The binder covers a two-part surface on a lipocalin-like domain-containing protein from Mucilaginibacter: a largely hydrophobic helix at the N-terminus, and an exposed strand near the C-terminus together with the loops around it. The binder is a 63-residue minibinder with three strands and a helix. All structures and binding outcomes here come from computational prediction, and none has been measured by experiment.

Target sequence: MKIKYTLLLVFCAFLIQSCKKDGVTASTTTTAPISAFQAYIDGTLWAPKDTLSAVVTYNPTTKTRVLTCSATHAQEQVTMAITNTNSAAGNNFPIGTYTSNATFDYSTLQKNSSGAYVYTPFGTTKNGSQQIIIASIDTVKKTLTGTFNFVSSNTIYDNSGNVVSISVAQIATGQLTTLPYTYKAVTN

Starting binder sequence: PQLYRLDILVTPAPGYGPGYYRVEYSYNYFEGDELRRYEAVEYMTRDEFREFAERMISLVDPQ

Predicted starting complex, target first:
Amino acid sequence: MKIKYTLLLVFCAFLIQSCKKDGVTASTTTTAPISAFQAYIDGTLWAPKDTLSAVVTYNPTTKTRVLTCSATHAQEQVTMAITNTNSAAGNNFPIGTYTSNATFDYSTLQKNSSGAYVYTPFGTTKNGSQQIIIASIDTVKKTLTGTFNFVSSNTIYDNSGNVVSISVAQIATGQLTTLPYTYKAVTN
Amino acid sequence: PQLYRLDILVTPAPGYGPGYYRVEYSYNYFEGDELRRYEAVEYMTRDEFREFAERMISLVDPQ
Repeated sequence: MKIKYTLLLVFCAFLIQSCKKDGVTASTTTTAPISAFQAYIDGTLWAPKDTLSAVVTYNPTTKTRVLTCSATHAQEQVTMAITNTNSAAGNNFPIGTYTSNATFDYSTLQKNSSGAYVYTPFGTTKNGSQQIIIASIDTVKKTLTGTFNFVSSNTIYDNSGNVVSISVAQIATGQLTTLPYTYKAVTN
Repeated sequence: PQLYRLDILVTPAPGYGPGYYRVEYSYNYFEGDELRRYEAVEYMTRDEFREFAERMISLVDPQ
């Protein structure tokens, strides 16, 4: 009785918010991206402009090609990596949708034990929440375009297995827009 | 409804009875176009917390 009223009040308020969303088709209001690597982090636009990178590496020993995309702005960093096995050398990367064959990291500036601020993983990828799509690649200009999304969560337990904390962050509507990349063949 | 940036902190609250926990939580939400933050403290048993946490996580997952 006591706690259930509080939960019902919160739930009812959000149902009212949900009804307004049905009257707006959000996809029609999209403006041109302001960064080659941007997303909505917990509903707020994050659009880094200075610290962007994308690298395709090929390892001829393992015949694997990895595309790593990363961006850092202010207190937040996003890094994604796609691994393509049974691959050959080349400054290309296959177009497609990648989920389990990709990694997704959301990091925040956190104070370590010595008092220094270091980009540190916020959590781990919630299974089933993640994808990165490579929609196009221009091997002459060395640029790529695609989308991404994932959820990062962190649950901490005490020694008895009881939950101590839960933190959840959503990286949504991620856009890679004509993102420059470099190609590196590595040895051994 | 879509919630954002869910944070939950759980600490023992034995003054409320055996097996009670102090649950401090917060999240962001949109009211129209405005992003707002809700914060609260609630006292729950372990079973009540599990139900609460499952419900809150379902609201923060992408819809």

In the starting design, the binder's first strand pairs with the target strand through backbone hydrogen bonds, joining binder Leu6, Ile8 and Val10 to target Val168, Ile166 and Val164, respectively. Each variant carries one binder mutation and is compared with the template, meaning the best design so far.

Mutating glutamate 42 to leucine, in the binder's third strand, is expected to hurt greatly. The glutamate rests against Thr6 of the target helix, whereas the variant cannot be placed on the target with confidence. A hydrophobic side chain is apparently no substitute, even beside a greasy helix.

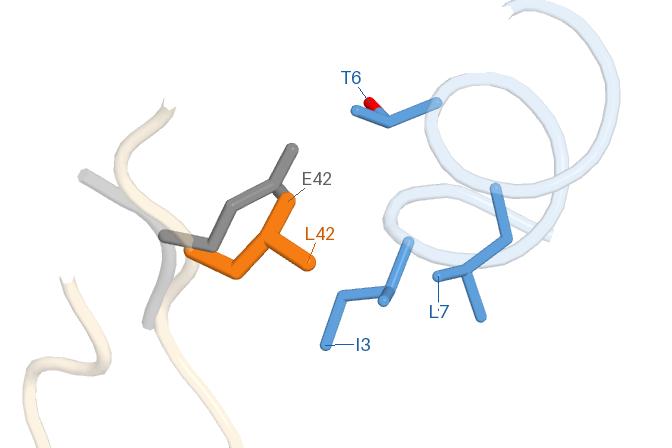
Glutamate 42 to leucine, overlaid on the template's pose near target Ile3, Thr6 and Leu7, with the old side chain gray, the new one orange and target residues blue. Throughout, dashed lines are the polar contacts of just the one model drawn; only those that persist from model to model count as bonds in the text.

Changing glutamate 42 to asparagine is also expected to hurt badly. Again no reliable binding arrangement emerges. Asparagine is polar but shorter and uncharged, suggesting that the position beside target Thr6 depends on glutamate's reach or charge.

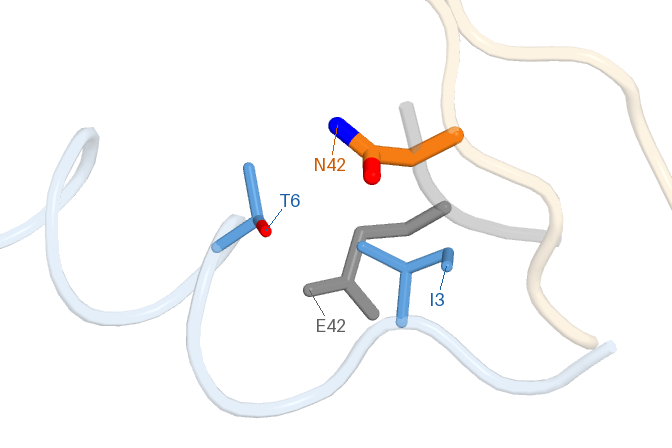
Glutamate 42 to asparagine, with target Ile3 and Thr6.

Aspartate 7 to glutamate, in the first strand, is expected to help. The aspartate hydrogen-bonds to target Ser167, while the longer glutamate only grazes that residue and Ile166. Binder Arg5 gains contact with target Tyr106, but binder Tyr4 and Ile57 lose touch with target Gln170 and Ile166, respectively. These contacts do not explain the gain, though glutamate's greater tolerance of strand geometry may contribute. This variant becomes the template.

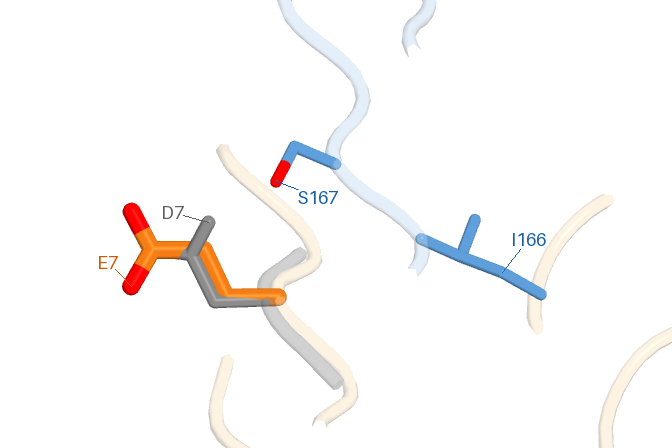
Aspartate 7 to glutamate, with target Ile166 and Ser167.

Farther along that strand, valine 10 to leucine is expected to hurt. Both residues hydrogen-bond through the backbone to target Val164 and lie against it, but the binder shifts, exchanging several contacts near its ends. The compact, beta-branched valine may hold the paired strands in a better position.

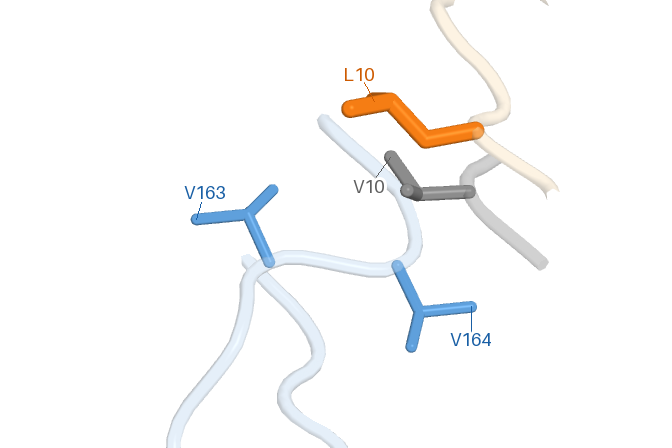
Valine 10 to leucine, with target Val163 and Val164.

At the binder's N-terminus, proline 1 to methionine is expected to hurt. The proline has no stable partner in this template, and methionine merely brushes target Gln17. The binder moves much as in the preceding variant, so the flexible side chain seems to disturb the pose while adding little.

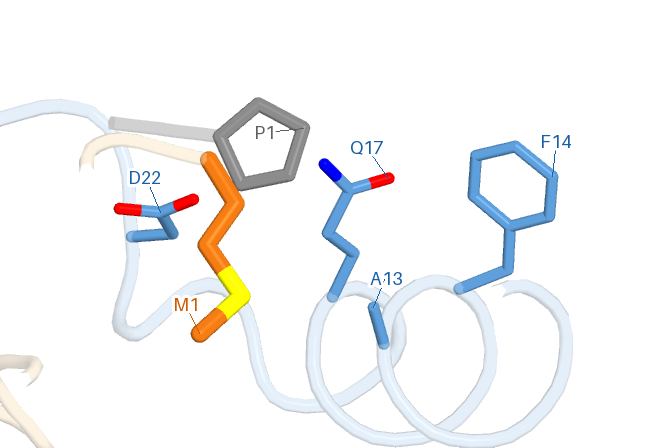
Proline 1 to methionine, with target Ala13, Phe14, Gln17 and Asp22.

Replacing leucine 6 with serine is expected to hurt severely. Leucine both pairs with the backbone of target Val168 and covers its side chain, and without it the model finds no dependable pose. Serine could make the same backbone bonds, which points to the lost hydrophobic packing as the cause.

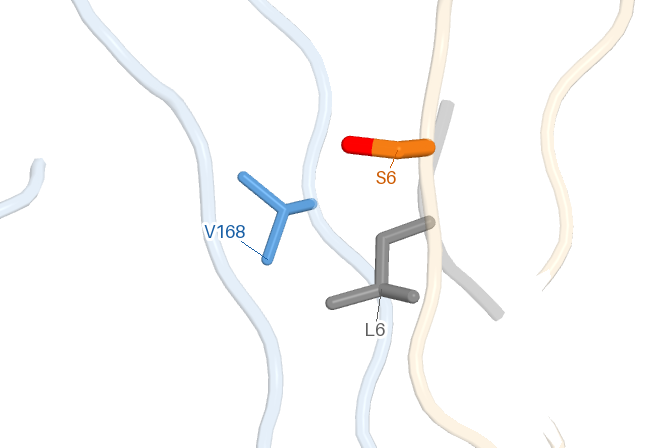
Leucine 6 to serine, overlaid on the template's pose, with target Val168.

Isoleucine 8 to phenylalanine, midway along the first strand, is expected to help. Backbone pairing and side-chain contact with target Ile166 persist. The binder settles differently, giving up some contacts at Arg5 and Pro62 while its Phe49, Ile57 and Glu31 reach target Ile166, Lys126 and Lys20, respectively. The broader ring plausibly completes a hydrophobic cluster around target Ile166. Phe8 joins Glu7 in the template.

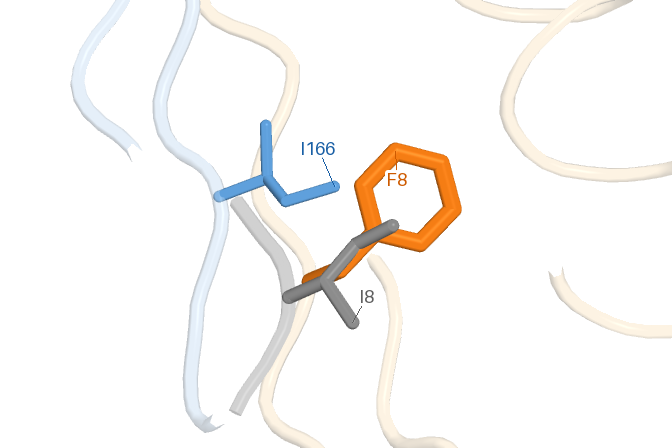
Isoleucine 8 to phenylalanine, with target Ile166.

Tyrosine 20 to tryptophan, in the second strand, is expected to make little difference. The tyrosine has no lasting target contact, whereas the larger indole reaches target Ile3, and a shift brings binder Pro1 against target Leu15. Extra contact at this margin seems to count for little, and the template keeps tyrosine.

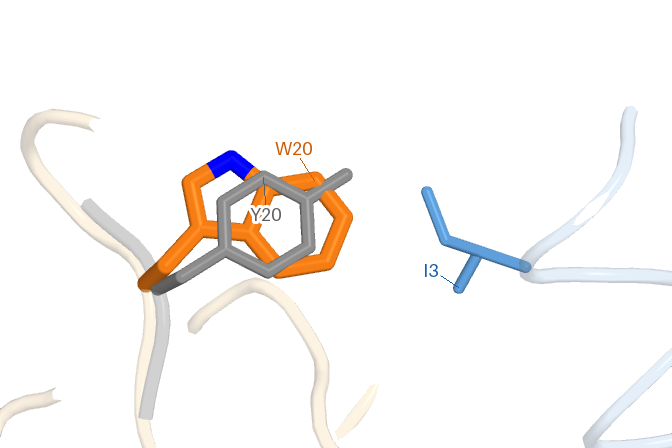
Tyrosine 20 to tryptophan, with target Ile3.

Tyrosine 4 to glutamate, in the loop before the first strand, is expected to hurt greatly. The tyrosine lies across target Asp42, Gly43 and Gln170, but the variant's placement is uncertain. Losing the flat ring and bringing a negative charge near target Asp42 could both contribute.

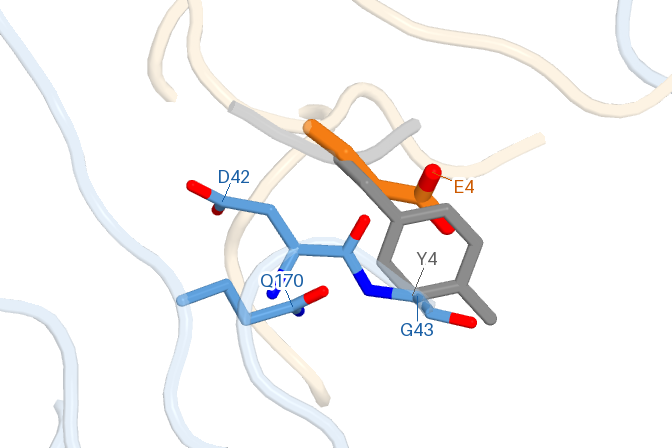
Tyrosine 4 to glutamate, with target Asp42, Gly43 and Gln170.

In the binder's helix, glutamate 48 to glutamine is expected to leave binding about the same. Contact with target Ile3 becomes marginal, and binder Pro62 regains target Gln170. The charge appears dispensable beside this nonpolar partner, but the mutation is not carried forward.

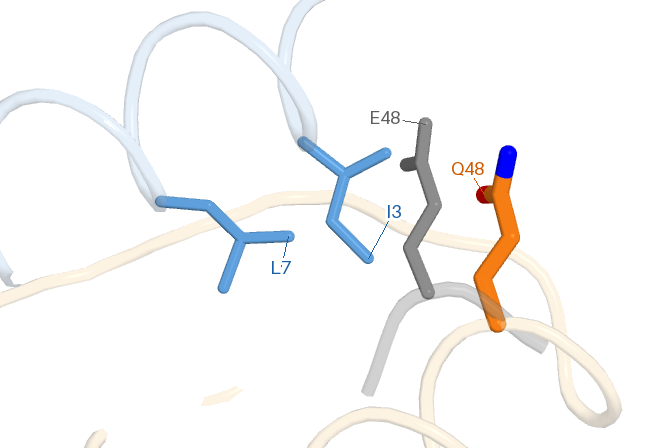
Glutamate 48 to glutamine, with target Ile3 and Leu7.

Leucine 3 to isoleucine is likewise expected to be neutral. Neither side chain engages the target consistently from this loop, so the exchange of isomers probably has little to act on, although binder Asp61 picks up target Val151. The template stays as it is.

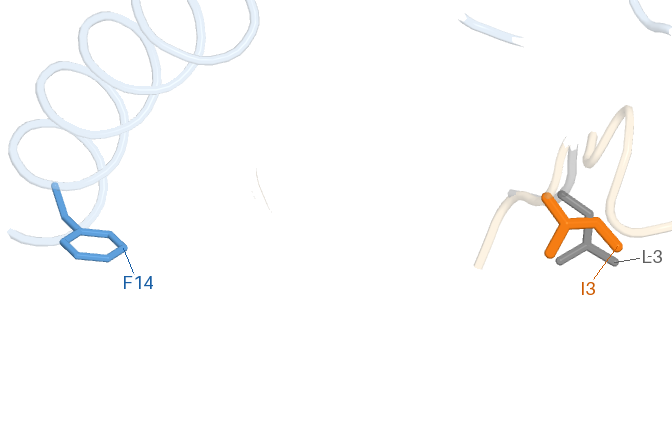
Leucine 3 to isoleucine, with target Phe14.

Phenylalanine 8 to alanine is expected to hurt badly. The backbone still pairs with target Ile166, but the side-chain contact disappears. The binder shifts, and its Tyr29, Glu31 and Val60 lose their contacts with target Gln17, Lys20 and Gln170, despite small additions elsewhere. The order of phenylalanine, isoleucine and then alanine suggests that this position rewards hydrophobic bulk.

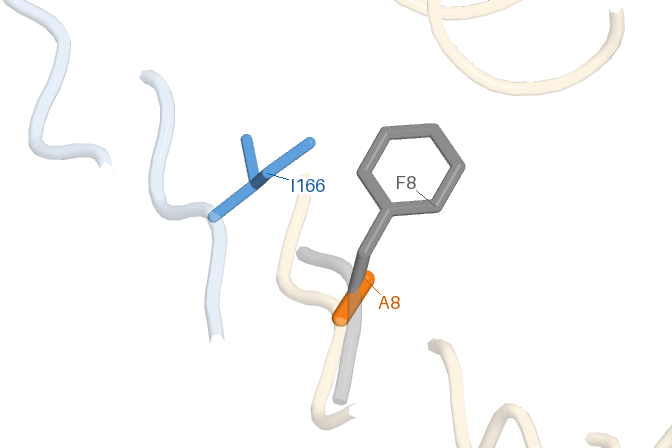
Phenylalanine 8 to alanine, with target Ile166.

Near the binder's C-terminus, aspartate 61 to phenylalanine is expected to hurt severely. The aspartate forms a salt bridge with target Lys126, while the ring lies against target Lys126, Ser129 and Val151. Broader contact apparently cannot make up for the lost charge pair.

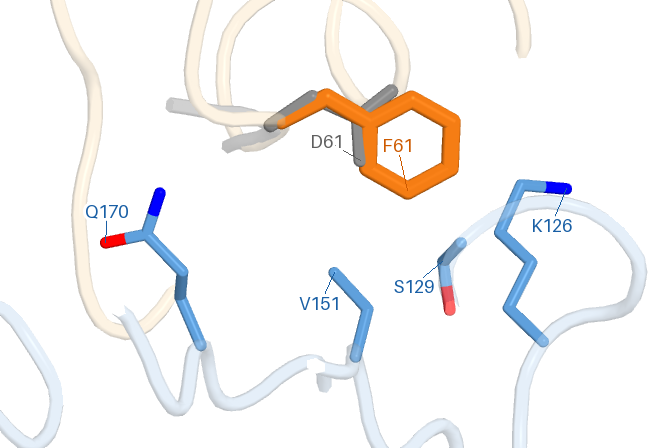
Aspartate 61 to phenylalanine, with target Lys126, Ser129, Val151 and Gln170.

Phenylalanine 49 to histidine, in the helix, is expected to hurt greatly. The phenylalanine covers target Val163 and Ile166, and the variant has no trustworthy pose. A smaller, polar ring is probably a poor match for these aliphatic side chains.

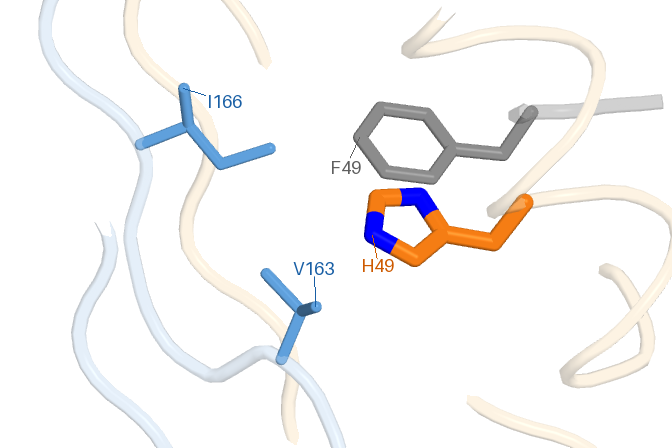
Phenylalanine 49 to histidine, with target Val163 and Ile166.

Aspartate 61 to glycine is expected to hurt badly as well. The salt bridge to target Lys126 gives way to faint contact with target Val151 and Gln170, and the shifted binder brings its Arg55 against target Phe11. Since a large and a minimal replacement both fare poorly, the missing negative charge is the likeliest shared cause.

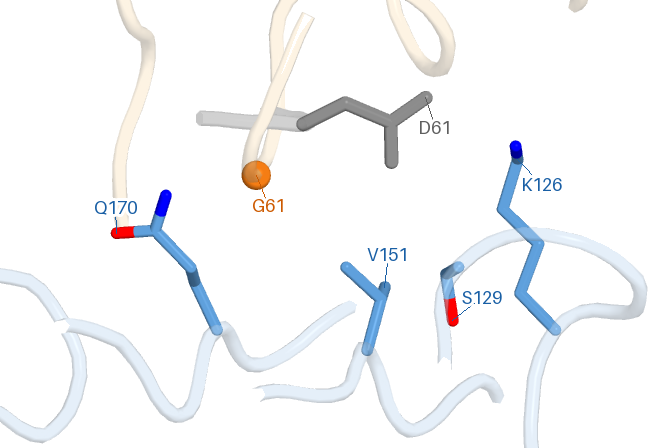
Aspartate 61 to glycine, with target Lys126, Ser129, Val151 and Gln170.

Phenylalanine 30 to arginine, in the second strand, is expected to help. The phenylalanine simply rests on target Gly43, whereas arginine hydrogen-bonds to that residue's backbone. As the pose adjusts, binder Leu35 also meets target Gly43, and binder Glu31 leaves target Lys20. Glycine leaves its backbone accessible, which may favor a long hydrogen-bond donor over a ring. Arg30 enters the template alongside Glu7 and Phe8.

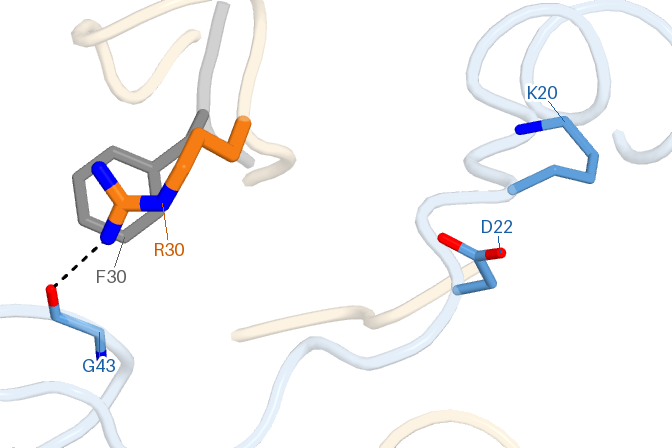
Phenylalanine 30 to arginine, with target Lys20, Asp22 and Gly43.

Threonine 45 to asparagine, in the third strand, is expected to have no appreciable effect. Neither residue holds a target contact. The pose moves, with binder Tyr38 gaining target Phe14 and binder Ile57 losing target Val168, changes that may offset each other. Threonine is retained.

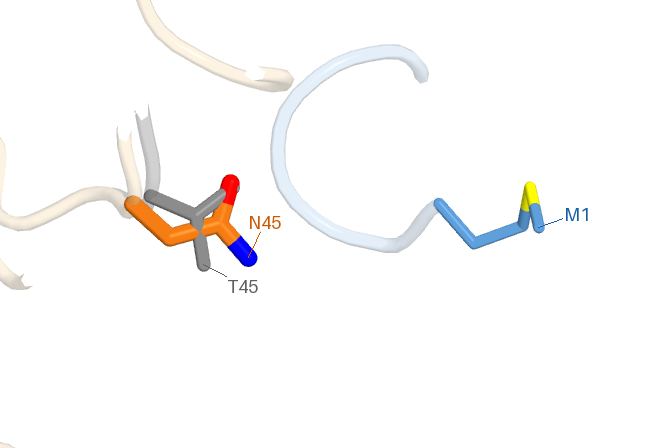
Threonine 45 to asparagine, with target Met1.

Glutamate 42 to phenylalanine is expected to hurt greatly. Contact with target Thr6 is replaced by a glancing approach to target Phe11, and the binder shifts, pulling its Val10 off target Val163 while adding contacts at Glu7 and Ile57. Leucine, asparagine and phenylalanine all lack glutamate's charge, which may matter for the binder's fold or its approach to the target, but the contacts alone do not explain such sensitivity.

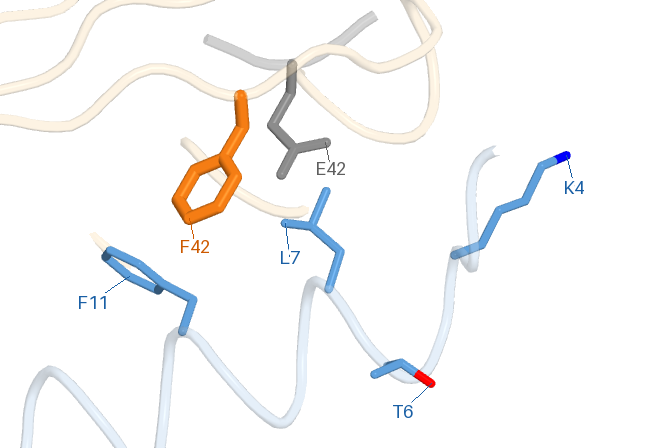
Glutamate 42 to phenylalanine, with target Lys4, Thr6, Leu7 and Phe11.

The best design overall combines aspartate 7 to glutamate, isoleucine 8 to phenylalanine and phenylalanine 30 to arginine. It is predicted to bind far better than the starting design, and its interface is modelled with confidence.

Final binder sequence: PQLYRLEFLVTPAPGYGPGYYRVEYSYNYREGDELRRYEAVEYMTRDEFREFAERMISLVDPQ

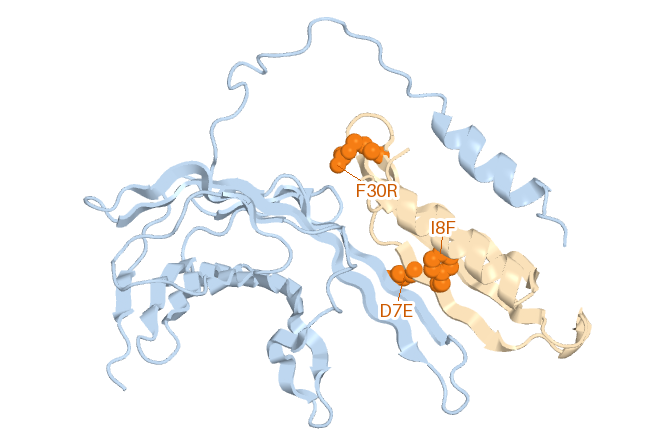
The final complex, with the target pale blue, the binder pale orange and side chains that differ from the start shown as orange spheres.

For this target, the predictions favor a binder strand that pairs with target Val164, Ile166 and Val168 and covers them with hydrophobic side chains: valine at binder position 10, phenylalanine at 8 and leucine at 6, supported by Phe49 from the helix. Glutamate is preferred to aspartate at position 7. Around this core, the favored binder residues are Tyr4 over the target's Asp42 and Gly43 loop, Arg30 donating a hydrogen bond to the backbone of target Gly43, and Asp61 opposite target Lys126. Along the target helix, binder Glu42 is best kept beside Thr6. Binder Tyr27, Tyr29, Phe52 and Leu59 cover that helix's hydrophobic face, though no variant tests them.

The predictions disfavor small or polar residues in the hydrophobic core, an acid at position 4, leucine at 10, methionine at 1, and uncharged replacements at 42 or 61, even ones that touch more of the target. Conservative changes at binder positions 3, 20, 45 and 48 are expected to be tolerated but to add little.